# Mutating a minibinder against Haliotis glutaredoxin-3-like

The target is the glutaredoxin-3-like protein of Haliotis, or possibly one domain of it.

Target sequence: MAPGGLCGRTGSNSHRTGIIKAMFPRLKQLVKKATVMLFMKGQPDAPRCGFSKTTVAILGETGVKYDTFDILSDNEVRQGLKTFSNWPTYPQLYVNGELIGGLDIIKELKESGELESTLKGDN

Starting binder: QIDIERLLEEIVREIGFDYSSLNEKQRRFVNRIIRVFERPREEGWSDREIRRMAERYKGLIKQRLEALQ

In silico complex, binder last:
Amino acid sequence: MAPGGLCGRTGSNSHRTGIIKAMFPRLKQLVKKATVMLFMKGQPDAPRCGFSKTTVAILGETGVKYDTFDILSDNEVRQGLKTFSNWPTYPQLYVNGELIGGLDIIKELKESGELESTLKGDN
Amino acid sequence: QIDIERLLEEIVREIGFDYSSLNEKQRRFVNRIIRVFERPREEGWSDREIRRMAERYKGLIKQRLEALQ
């Protein structure tokens, strides 16, 4: 539980809830920006977190095209996607606008041989 | 120790799905989640810690089961 703007903030808590929900239309478009969409810390050529780096490496092995969004570049997206997806951590992987999971799920998909088919929308 | 499959059955019921009636794609997804949780159980995580992790996964499970209908 870590609402943004801790100490020193002047607005009410109900104001923050309204701001997050007002972002849902934008977030819906953003998760559908590409067929495979990865929300990560950093960029594929410069990941800023070990989980994001590992995810990029795994996705790169598949050869499937994907796009990314660096959640460190936009705190409203970073906080909003946690509420939108009800998933509290990054990376977050979306296929055709549907949340597949984070690194733990991606690793399991690789181990089961289902990752490439999942990225192509076959699951 | 903790029965992961029973835990996931409880979660699936709590989000409004009938565990016994899941289709093949939904079942495969739930089984994947069960496998994700086996490592923390083998590493000796407490039942409380595993349930807290499962609660974190509840939103993902709901969204995926809805998408796989």
């Amino acid at each position: 539980m870590a609402p943004g703007g801790l100490c020193g903030r002047t607005g009410s808590n109900s104001h923050r809830t309204g701001i997050i929900k007002a972002m849902f239309p934008r977030l819906k478009q953003l998760v559908k920006k590409a067929t495979v969409m990865l929300f990560m810390k950093g960029q594929p050529d410069a990941p800023r977190c070990g989980f994001s780096k590992t995810t990029v490496a795994i996705l790169g092995e598949t050869g499937v095209k994907y796009d990314t969004f660096d959640i460190l570049s936009d705190n409203e997206v970073r906080q909003g996607l946690k509420t939108f997806s009800n998933w509290p951590t990054y990376p977050q992987l979306y296929v055709n606008g549907e949340l597949i999971g984070g690194l733990d799920i991606i690793k399991e998909l690789k181990e089961s041989g289902e990752l490439e088919s999942t990225l192509k929308g076959d699951n | 120790q903790i029965d992961i499959e029973r835990l996931l059955e409880e979660i699936v019921r709590e989000i409004g799905f009938d565990y016994s009636s899941l289709n093949e794609k939904q079942r495969r997804f739930v089984n994947r989640i069960i496998r994700v949780f086996e490592r923390p159980r083998e590493e000796g995580w407490s039942d409380r810690e595993i349930r807290r992790m499962a609660e974190r996964y509840k939103g993902l499970i709901k969204q995926r089961l809805e998408a796989l209908q």

All structures and changes in binding here are computed by a model that assesses predicted interfaces; none is measured.

## Serine in place of Arg32, lysine in place of Arg56

Each mutant is compared with the template, the best design so far, initially the starting binder. In binder helix 2, Arg32 lies against target Glu108 and Leu109 and forms a salt bridge with target Glu114. In helix 3, Arg56 rests on target Pro88.

With serine and lysine at these positions, the mutant is far inferior by the score. It cannot be placed reliably on the target. Losing the reach and charge of Arg32 is a plausible cause, but the two mutations are not separated.

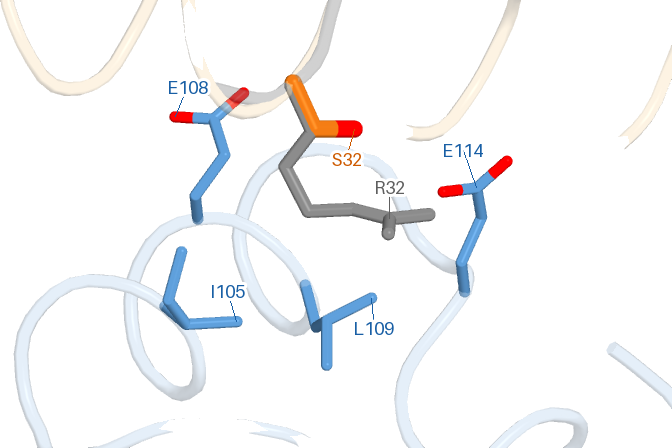
Serine (orange) in place of Arg32 (gray), overlaid on the template's pose, with target Ile105, Glu108, Leu109 and Glu114 in blue. Only one of the repeated predictions is pictured each time, with dashes for its possible hydrogen bonds; the discussion ignores those that don't recur across predictions.

## Tryptophan in place of Arg28

Binder Arg28, in helix 2, lies against target Glu114 and pairs with its charge. Tryptophan substitutes a bulky, neutral ring system.

The predicted effect is negative. No dependable binding geometry emerges, but tryptophan cannot form the salt bridge, which probably accounts for the loss.

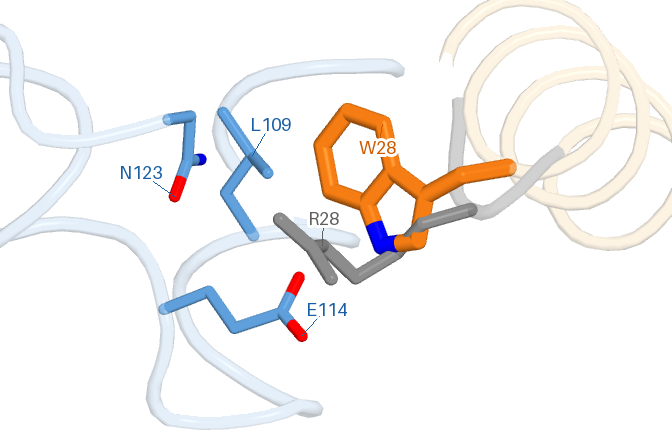
Tryptophan in place of Arg28, with target Leu109, Glu114 and Asn123.

## Aspartate in place of Arg28

The same binder arginine, partner to target Glu114, now becomes a short, acidic residue.

The calculation disfavors this mutant too, and its placement is uncertain. Aspartate may repel the glutamate, although the simplest explanation covering both replacements is the missing positive charge. The starting binder remains the template.

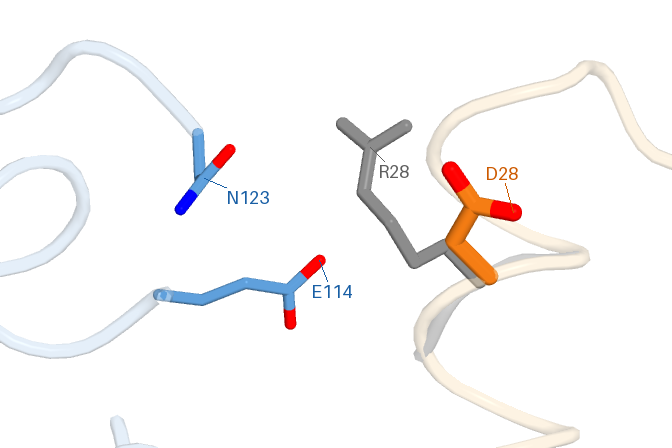
Aspartate in place of Arg28, overlaid on the template's pose, with target Glu114 and Asn123.

## Methionine in place of Arg56

Binder Arg56 touches target Pro88 and has no salt bridge to the target. Methionine is also long and flexible, but uncharged.

This mutant is superior by the score and becomes the template. Met56 lies against both Trp87 and Pro88 of the target, whose rings probably suit a nonpolar neighbor better than a charged one.

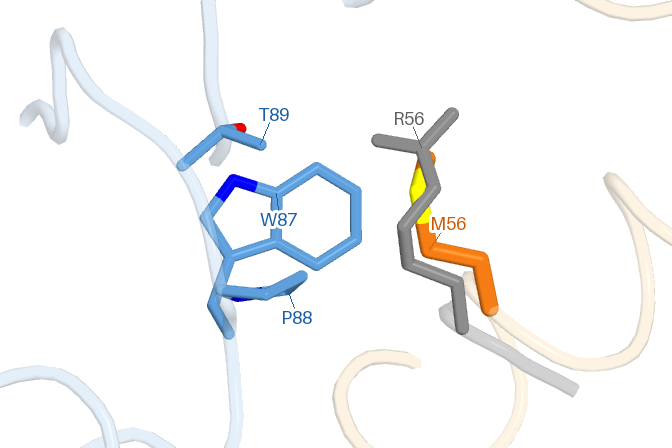
Methionine in place of Arg56, with target Trp87, Pro88 and Thr89.

## Lysine in place of Arg39, arginine in place of Gln63

Binder Arg39, in helix 2, has no lasting contact with the target, while Gln63, in helix 3, just grazes target Ser85.

The calculation favors the pair, and both mutations are carried forward. Lys39 forms a salt bridge with target Glu111. Arg63 rests on target Ser85 and hydrogen-bonds to the backbone of target Phe84, and binder Leu60 gains contact with target Gly101. Either new polar link could be responsible.

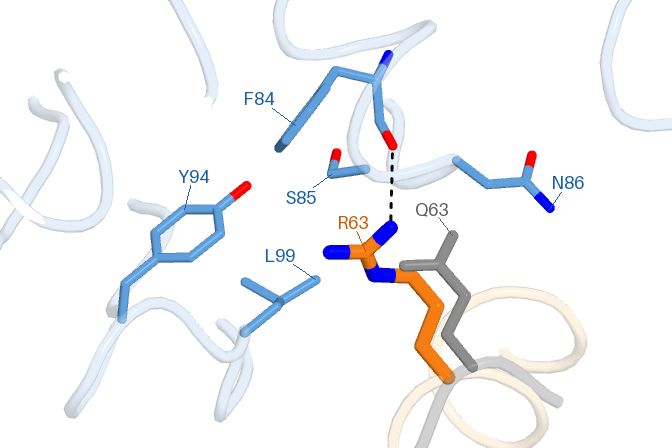
Arginine in place of Gln63, with target Phe84, Ser85, Asn86, Tyr94 and Leu99.

## Isoleucine in place of Arg35, phenylalanine in place of Tyr57

Binder Arg35, in helix 2, lies along target Glu108 and forms a salt bridge with it. Tyr57, in helix 3, sits against target Trp87 and Ile105 and hydrogen-bonds to target Asp104.

The predicted effect is strongly negative, and the model finds no convincing arrangement of the complex. Isoleucine lacks the charge and phenylalanine the hydroxyl, so the loss of either polar interaction may matter.

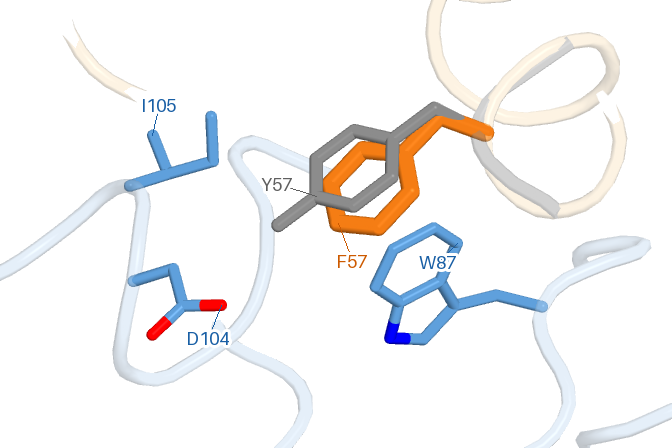
Phenylalanine in place of Tyr57, overlaid on the template's pose, with target Trp87, Asp104 and Ile105.

## Valine in place of Arg35, phenylalanine in place of Tyr57

Here the smaller valine replaces the arginine paired with target Glu108, and binder Tyr57 again loses the hydroxyl directed at target Asp104.

The mutant is far inferior by the score, again without a reliable placement. Changing the size of the nonpolar residue offers no rescue. Since both mutants contain Phe57 and lack Arg35, neither position can be singled out.

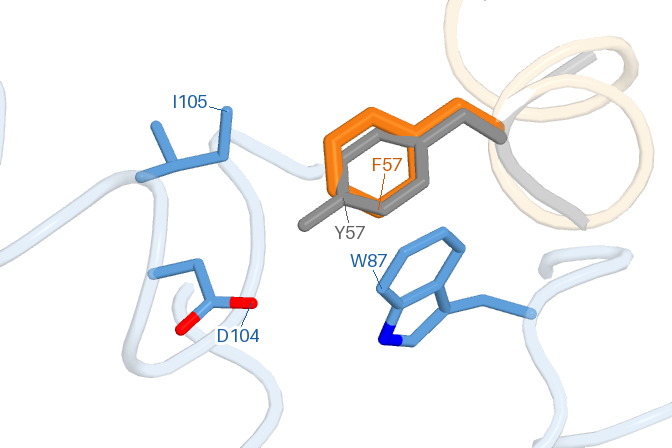
Phenylalanine in place of Tyr57, superimposed on the template's pose, with target Trp87, Asp104 and Ile105.

## Lysine in place of Glu66

This mutation reverses the charge of binder Glu66, a helix 3 residue with no persistent target contact.

The predicted effect is essentially neutral, and the template keeps glutamate. Lys66 finds no partner either, suggesting that added positive charge does little unless it reaches an acidic group on the target.

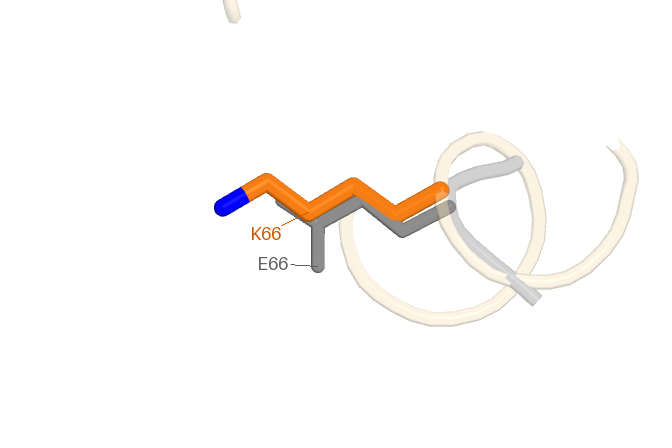
Lysine in place of Glu66, with no target residue close enough to show.

## Isoleucine in place of Leu8, alanine in place of Glu42

Binder Leu8 belongs to helix 1 and Glu42 to helix 2. Neither consistently touches the target.

The mutant is favored by the calculation, and both mutations enter the template. Neither new residue engages the target. The contact between binder Met56 and target Trp87, seen earlier, registers anew, but the contacts do not really explain the gain.

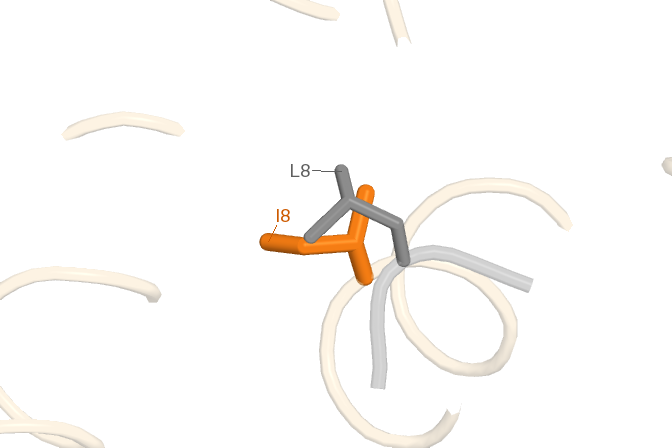
Isoleucine in place of Leu8, with no target residue near enough to draw.

## Leucine in place of Lys25, valine in place of Leu68

Binder Lys25, in helix 2, has no stable target partner. Leu68, near the end of helix 3, brushes target Asn123.

The mutant is inferior by the score. Leu25 now brushes that asparagine, Val68 makes no lasting contact, and binder Arg28 loses its salt bridge to target Glu114. This indirect loss may be the cost, consistent with the earlier Arg28 replacements.

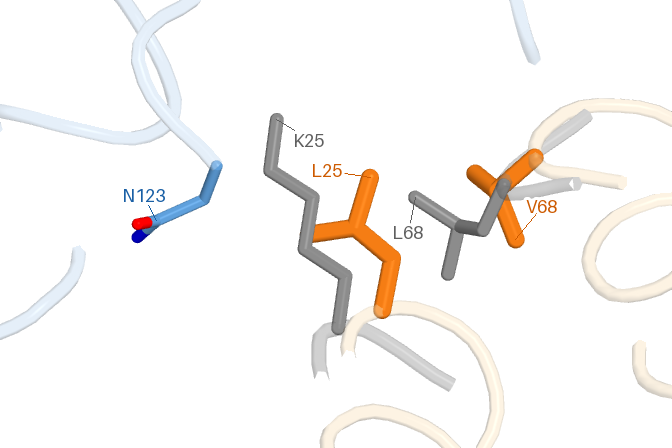
Leucine in place of Lys25 and valine in place of Leu68, with target Asn123.

## Alanine in place of Val36, serine in place of Arg63

Binder Val36, in helix 2, nestles against Asp104, Ile105 and Glu108 of a target helix. Arg63 touches target Ser85 and bonds to the backbone of target Phe84. Both replacements are smaller.

The calculation strongly disfavors the pair and yields no trustworthy pose. Shortening these side chains probably removes support from both contacting helices, though the share of each is unknown.

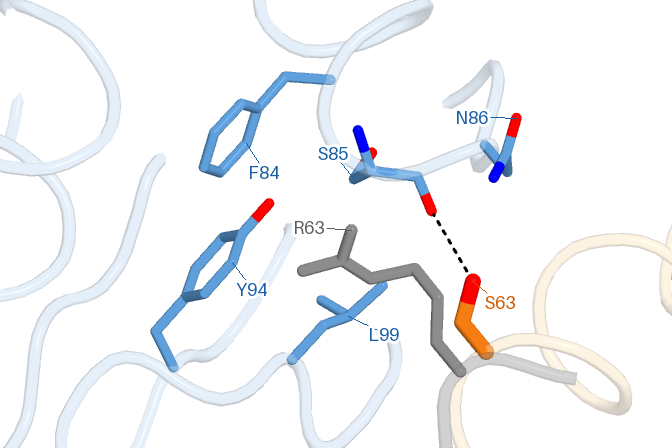
Serine in place of Arg63, with target Phe84, Ser85, Asn86, Tyr94 and Leu99.

## Glutamine in place of Arg28, isoleucine in place of Arg64

Binder Arg28 pairs with target Glu114, while Arg64, in helix 3, skims the target strand at Glu98, Leu99 and Ile100.

The predicted effect is large and negative. Gln28 has no steady partner, Ile64 only grazes target Leu99 and Ile100, and binder Leu60 loses target Ile105. The missing salt bridge fits the other results at position 28, but the second mutation may add to the damage.

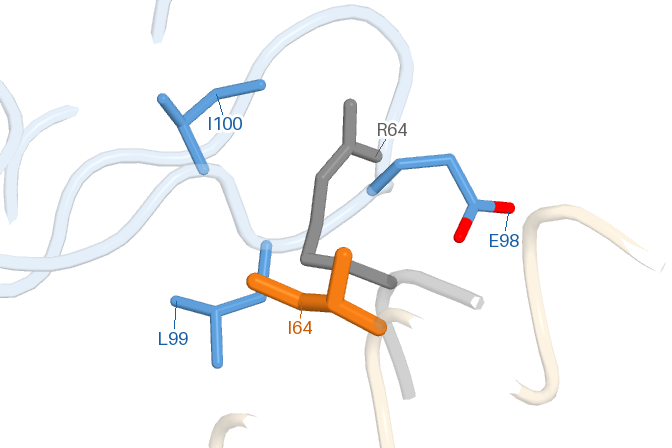
Isoleucine in place of Arg64, with target Glu98, Leu99 and Ile100.

## Lysine in place of Pro40

Binder Pro40 sits in helix 2 without a regular target contact. Lysine brings length and a positive charge.

By the score this mutant is superior, and it becomes the template. Lys40 forms a salt bridge with target Asp104, although binder Val36 loses contact with target Ile105. The new charge pair probably helps, and removing a proline may also steady the helix.

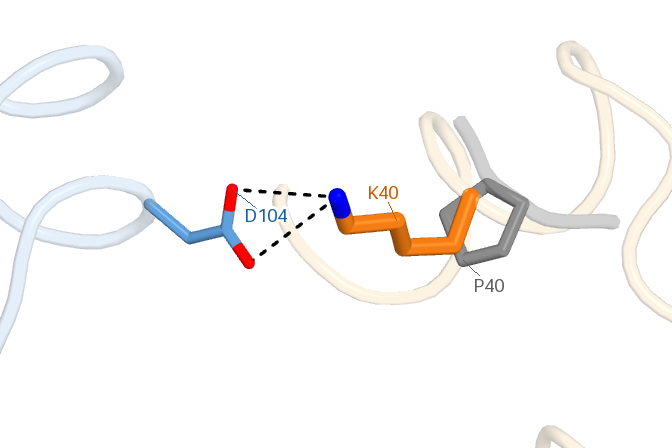
Lysine in place of Pro40, with target Asp104.

## Phenylalanine in place of both Leu60 and Arg64

Binder Leu60, in helix 3, sits on a nonpolar patch formed by target Trp87, Leu99, Gly101 and Ile105. In this template, Arg64 contacts target Ile100 and hydrogen-bonds to the backbone of target Asn123.

The double mutant is disfavored by the calculation. Phe60 keeps the leucine's partners and adds target Ile100. Phe64 also touches that isoleucine but loses the hydrogen bond, and binder Arg32 loses a salt bridge it has acquired with target Glu108. These polar losses may outweigh the added packing.

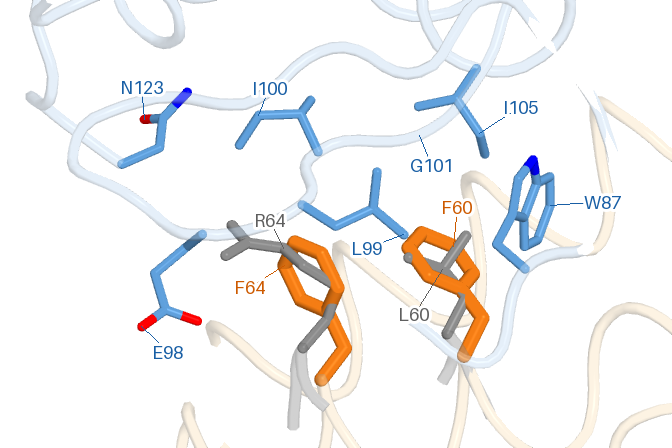
Phenylalanine in place of Leu60 and Arg64, with target Trp87, Glu98, Leu99, Ile100, Gly101, Ile105 and Asn123.

## Lysine in place of Tyr57

Binder Tyr57 now rests on target Trp87 and Ile105, without its earlier hydrogen bond. Lysine exchanges the ring for a charged chain.

The predicted effect is strongly negative. Lys57 gives up both contacts and pairs with target Asp104, while binder Lys40 loses that same partner and Met56 loses target Trp87. The mutant apparently sacrifices nonpolar packing merely to move a salt bridge from one lysine to another.

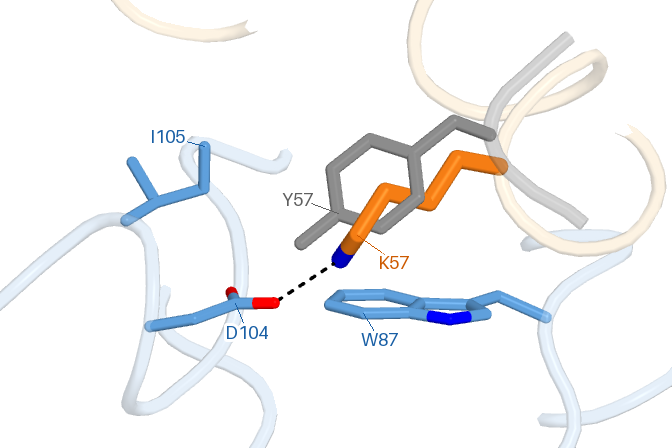
Lysine in place of Tyr57, with target Trp87, Asp104 and Ile105.

## Tryptophan in place of Leu60

The largest aromatic side chain replaces the binder leucine that touches target Trp87, Leu99, Gly101 and Ile105.

This mutant is inferior by the score. Trp60 retains those contacts, reaches target Ile100 and hydrogen-bonds to the backbone of target Leu99. However, binder Met56 loses target Trp87, binder Tyr57 loses target Ile105, and the bridge from binder Arg32 to target Glu108 breaks. As may also happen with phenylalanine, a large ring seems to gain contacts at its neighbors' expense.

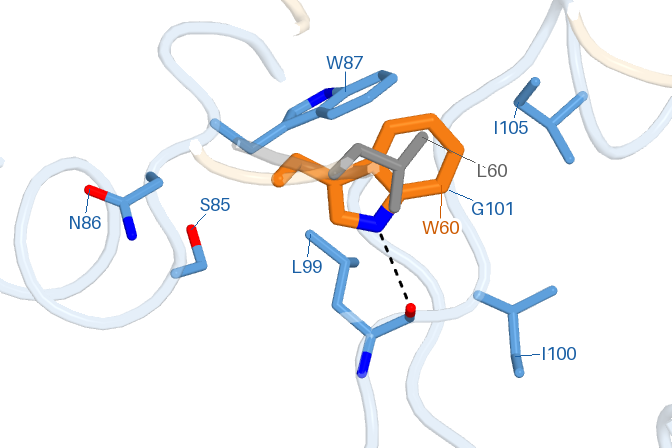
Tryptophan in place of Leu60, with target residues including Trp87, Leu99, Ile100, Gly101 and Ile105.

## Leucine in place of Tyr57, glutamine in place of Arg63

Binder Tyr57 spans target Trp87 and Ile105. Arg63, which here reverts to its starting identity, meets target Ser85 and the backbone of target Phe84.

The calculation heavily disfavors this pair. Leu57 reaches only target Trp87, and Gln63 keeps target Ser85 but lacks the backbone hydrogen bond. Binder Leu60 also loses target Trp87, and binder Arg32 its bridge to target Glu108. Reduced reach at either mutated position could explain the result.

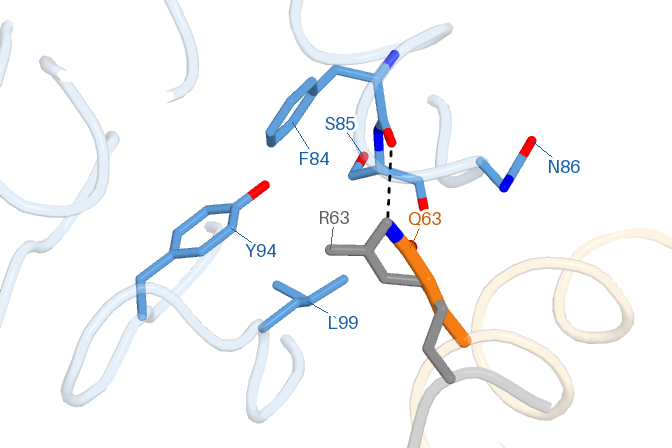
Glutamine in place of Arg63, with target Phe84, Ser85, Asn86, Tyr94 and Leu99.

## Proline in place of Gly59, leucine in place of Ala67

These small residues of binder helix 3 make only glancing contacts, Gly59 with target Asn86 and Ala67 with target Glu98.

The predicted effect is positive, and both mutations are kept. Pro59 settles against target Asn86 and Leu67 against target Glu98. Binder Arg63 trades its backbone hydrogen bond for a salt bridge to that glutamate, and Val36 regains target Ile105. Meanwhile, binder Leu60 loses target Gly101, and Arg32 its bridge to target Glu108. Fuller packing at the rim may explain the gain, despite proline's tendency to disturb helices, but neither mutation is tested alone.

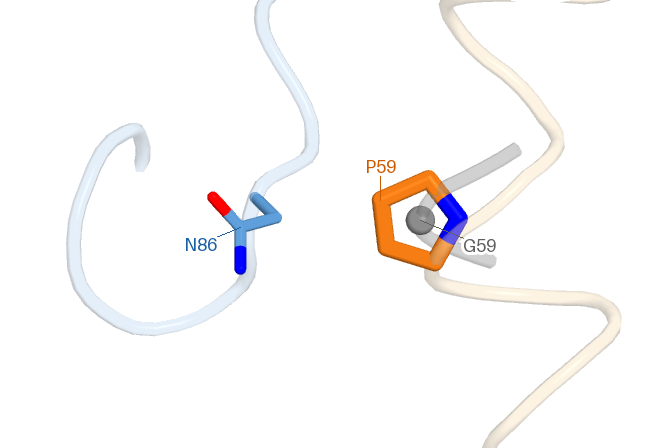
Proline in place of Gly59, with target Asn86.

## Lysine in place of Arg27, aspartate in place of Asn31

Neither Arg27 nor Asn31, both in binder helix 2, holds a contact with the target. One mutation preserves a positive charge and the other adds a negative one.

The mutant is about level by the score, so the template stands. The new side chains also stay clear of the target, which probably explains the indifference.

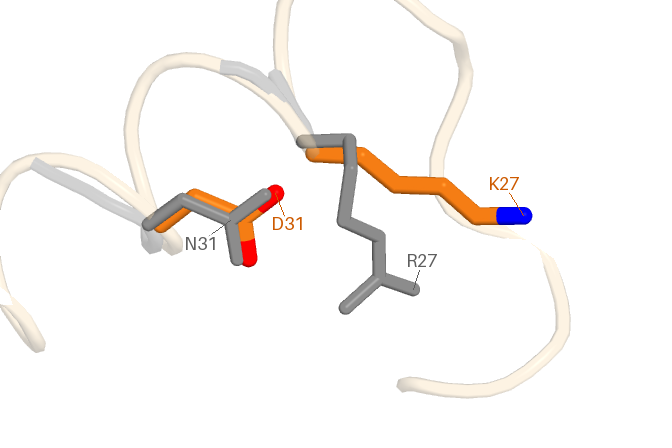
Lysine in place of Arg27 and aspartate in place of Asn31, with no target residue close enough to show.

## The final design and what the target wants

The best design is far superior to the start by the score. It carries Ile8, Lys39, Lys40, Ala42, Met56, Pro59, Arg63 and Leu67, and its interface is predicted with confidence.

Final binder: QIDIERLIEEIVREIGFDYSSLNEKQRRFVNRIIRVFEKKRAEGWSDREIRRMAEMYKPLIKRRLELLQ

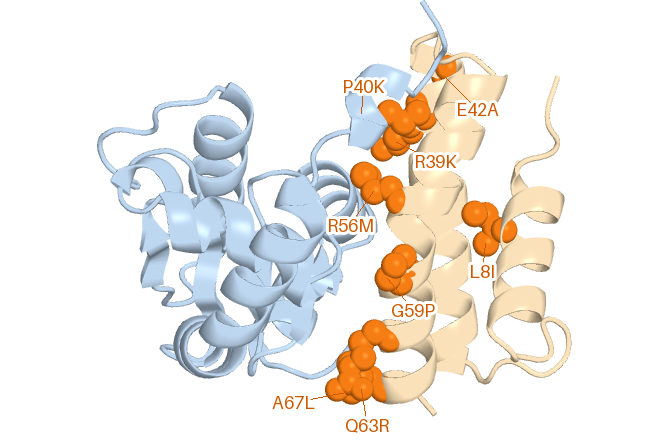
The final complex, with the target pale blue, the binder pale orange and side chains that differ from the start as orange spheres.

The predictions favor long, positive side chains along binder helix 2, facing the target's acidic helical surface. Arg28 and Arg32 pair with target Glu114, Arg35 with target Glu108, Lys39 with target Glu108 and Glu111, and Lys40 with target Asp104. Single mutations support Arg28 and Lys40, while evidence for the rest comes from pairs. Among these charges, the nonpolar Ile33 and Val36 cover target Ile105.

On binder helix 3, the predictions favor snug packing around target Trp87, with methionine at 56, tyrosine at 57 and leucine at 60. At the rim, they favor the combination of Pro59 against target Asn86 with Arg63 and Leu67 against target Glu98.

For predicted binding, the changes to avoid are removing paired positive charges, shrinking Val36 and Arg63 together, replacing Tyr57, and putting a large aromatic ring at position 60. A new contact appears to help little when it displaces those the binder already makes.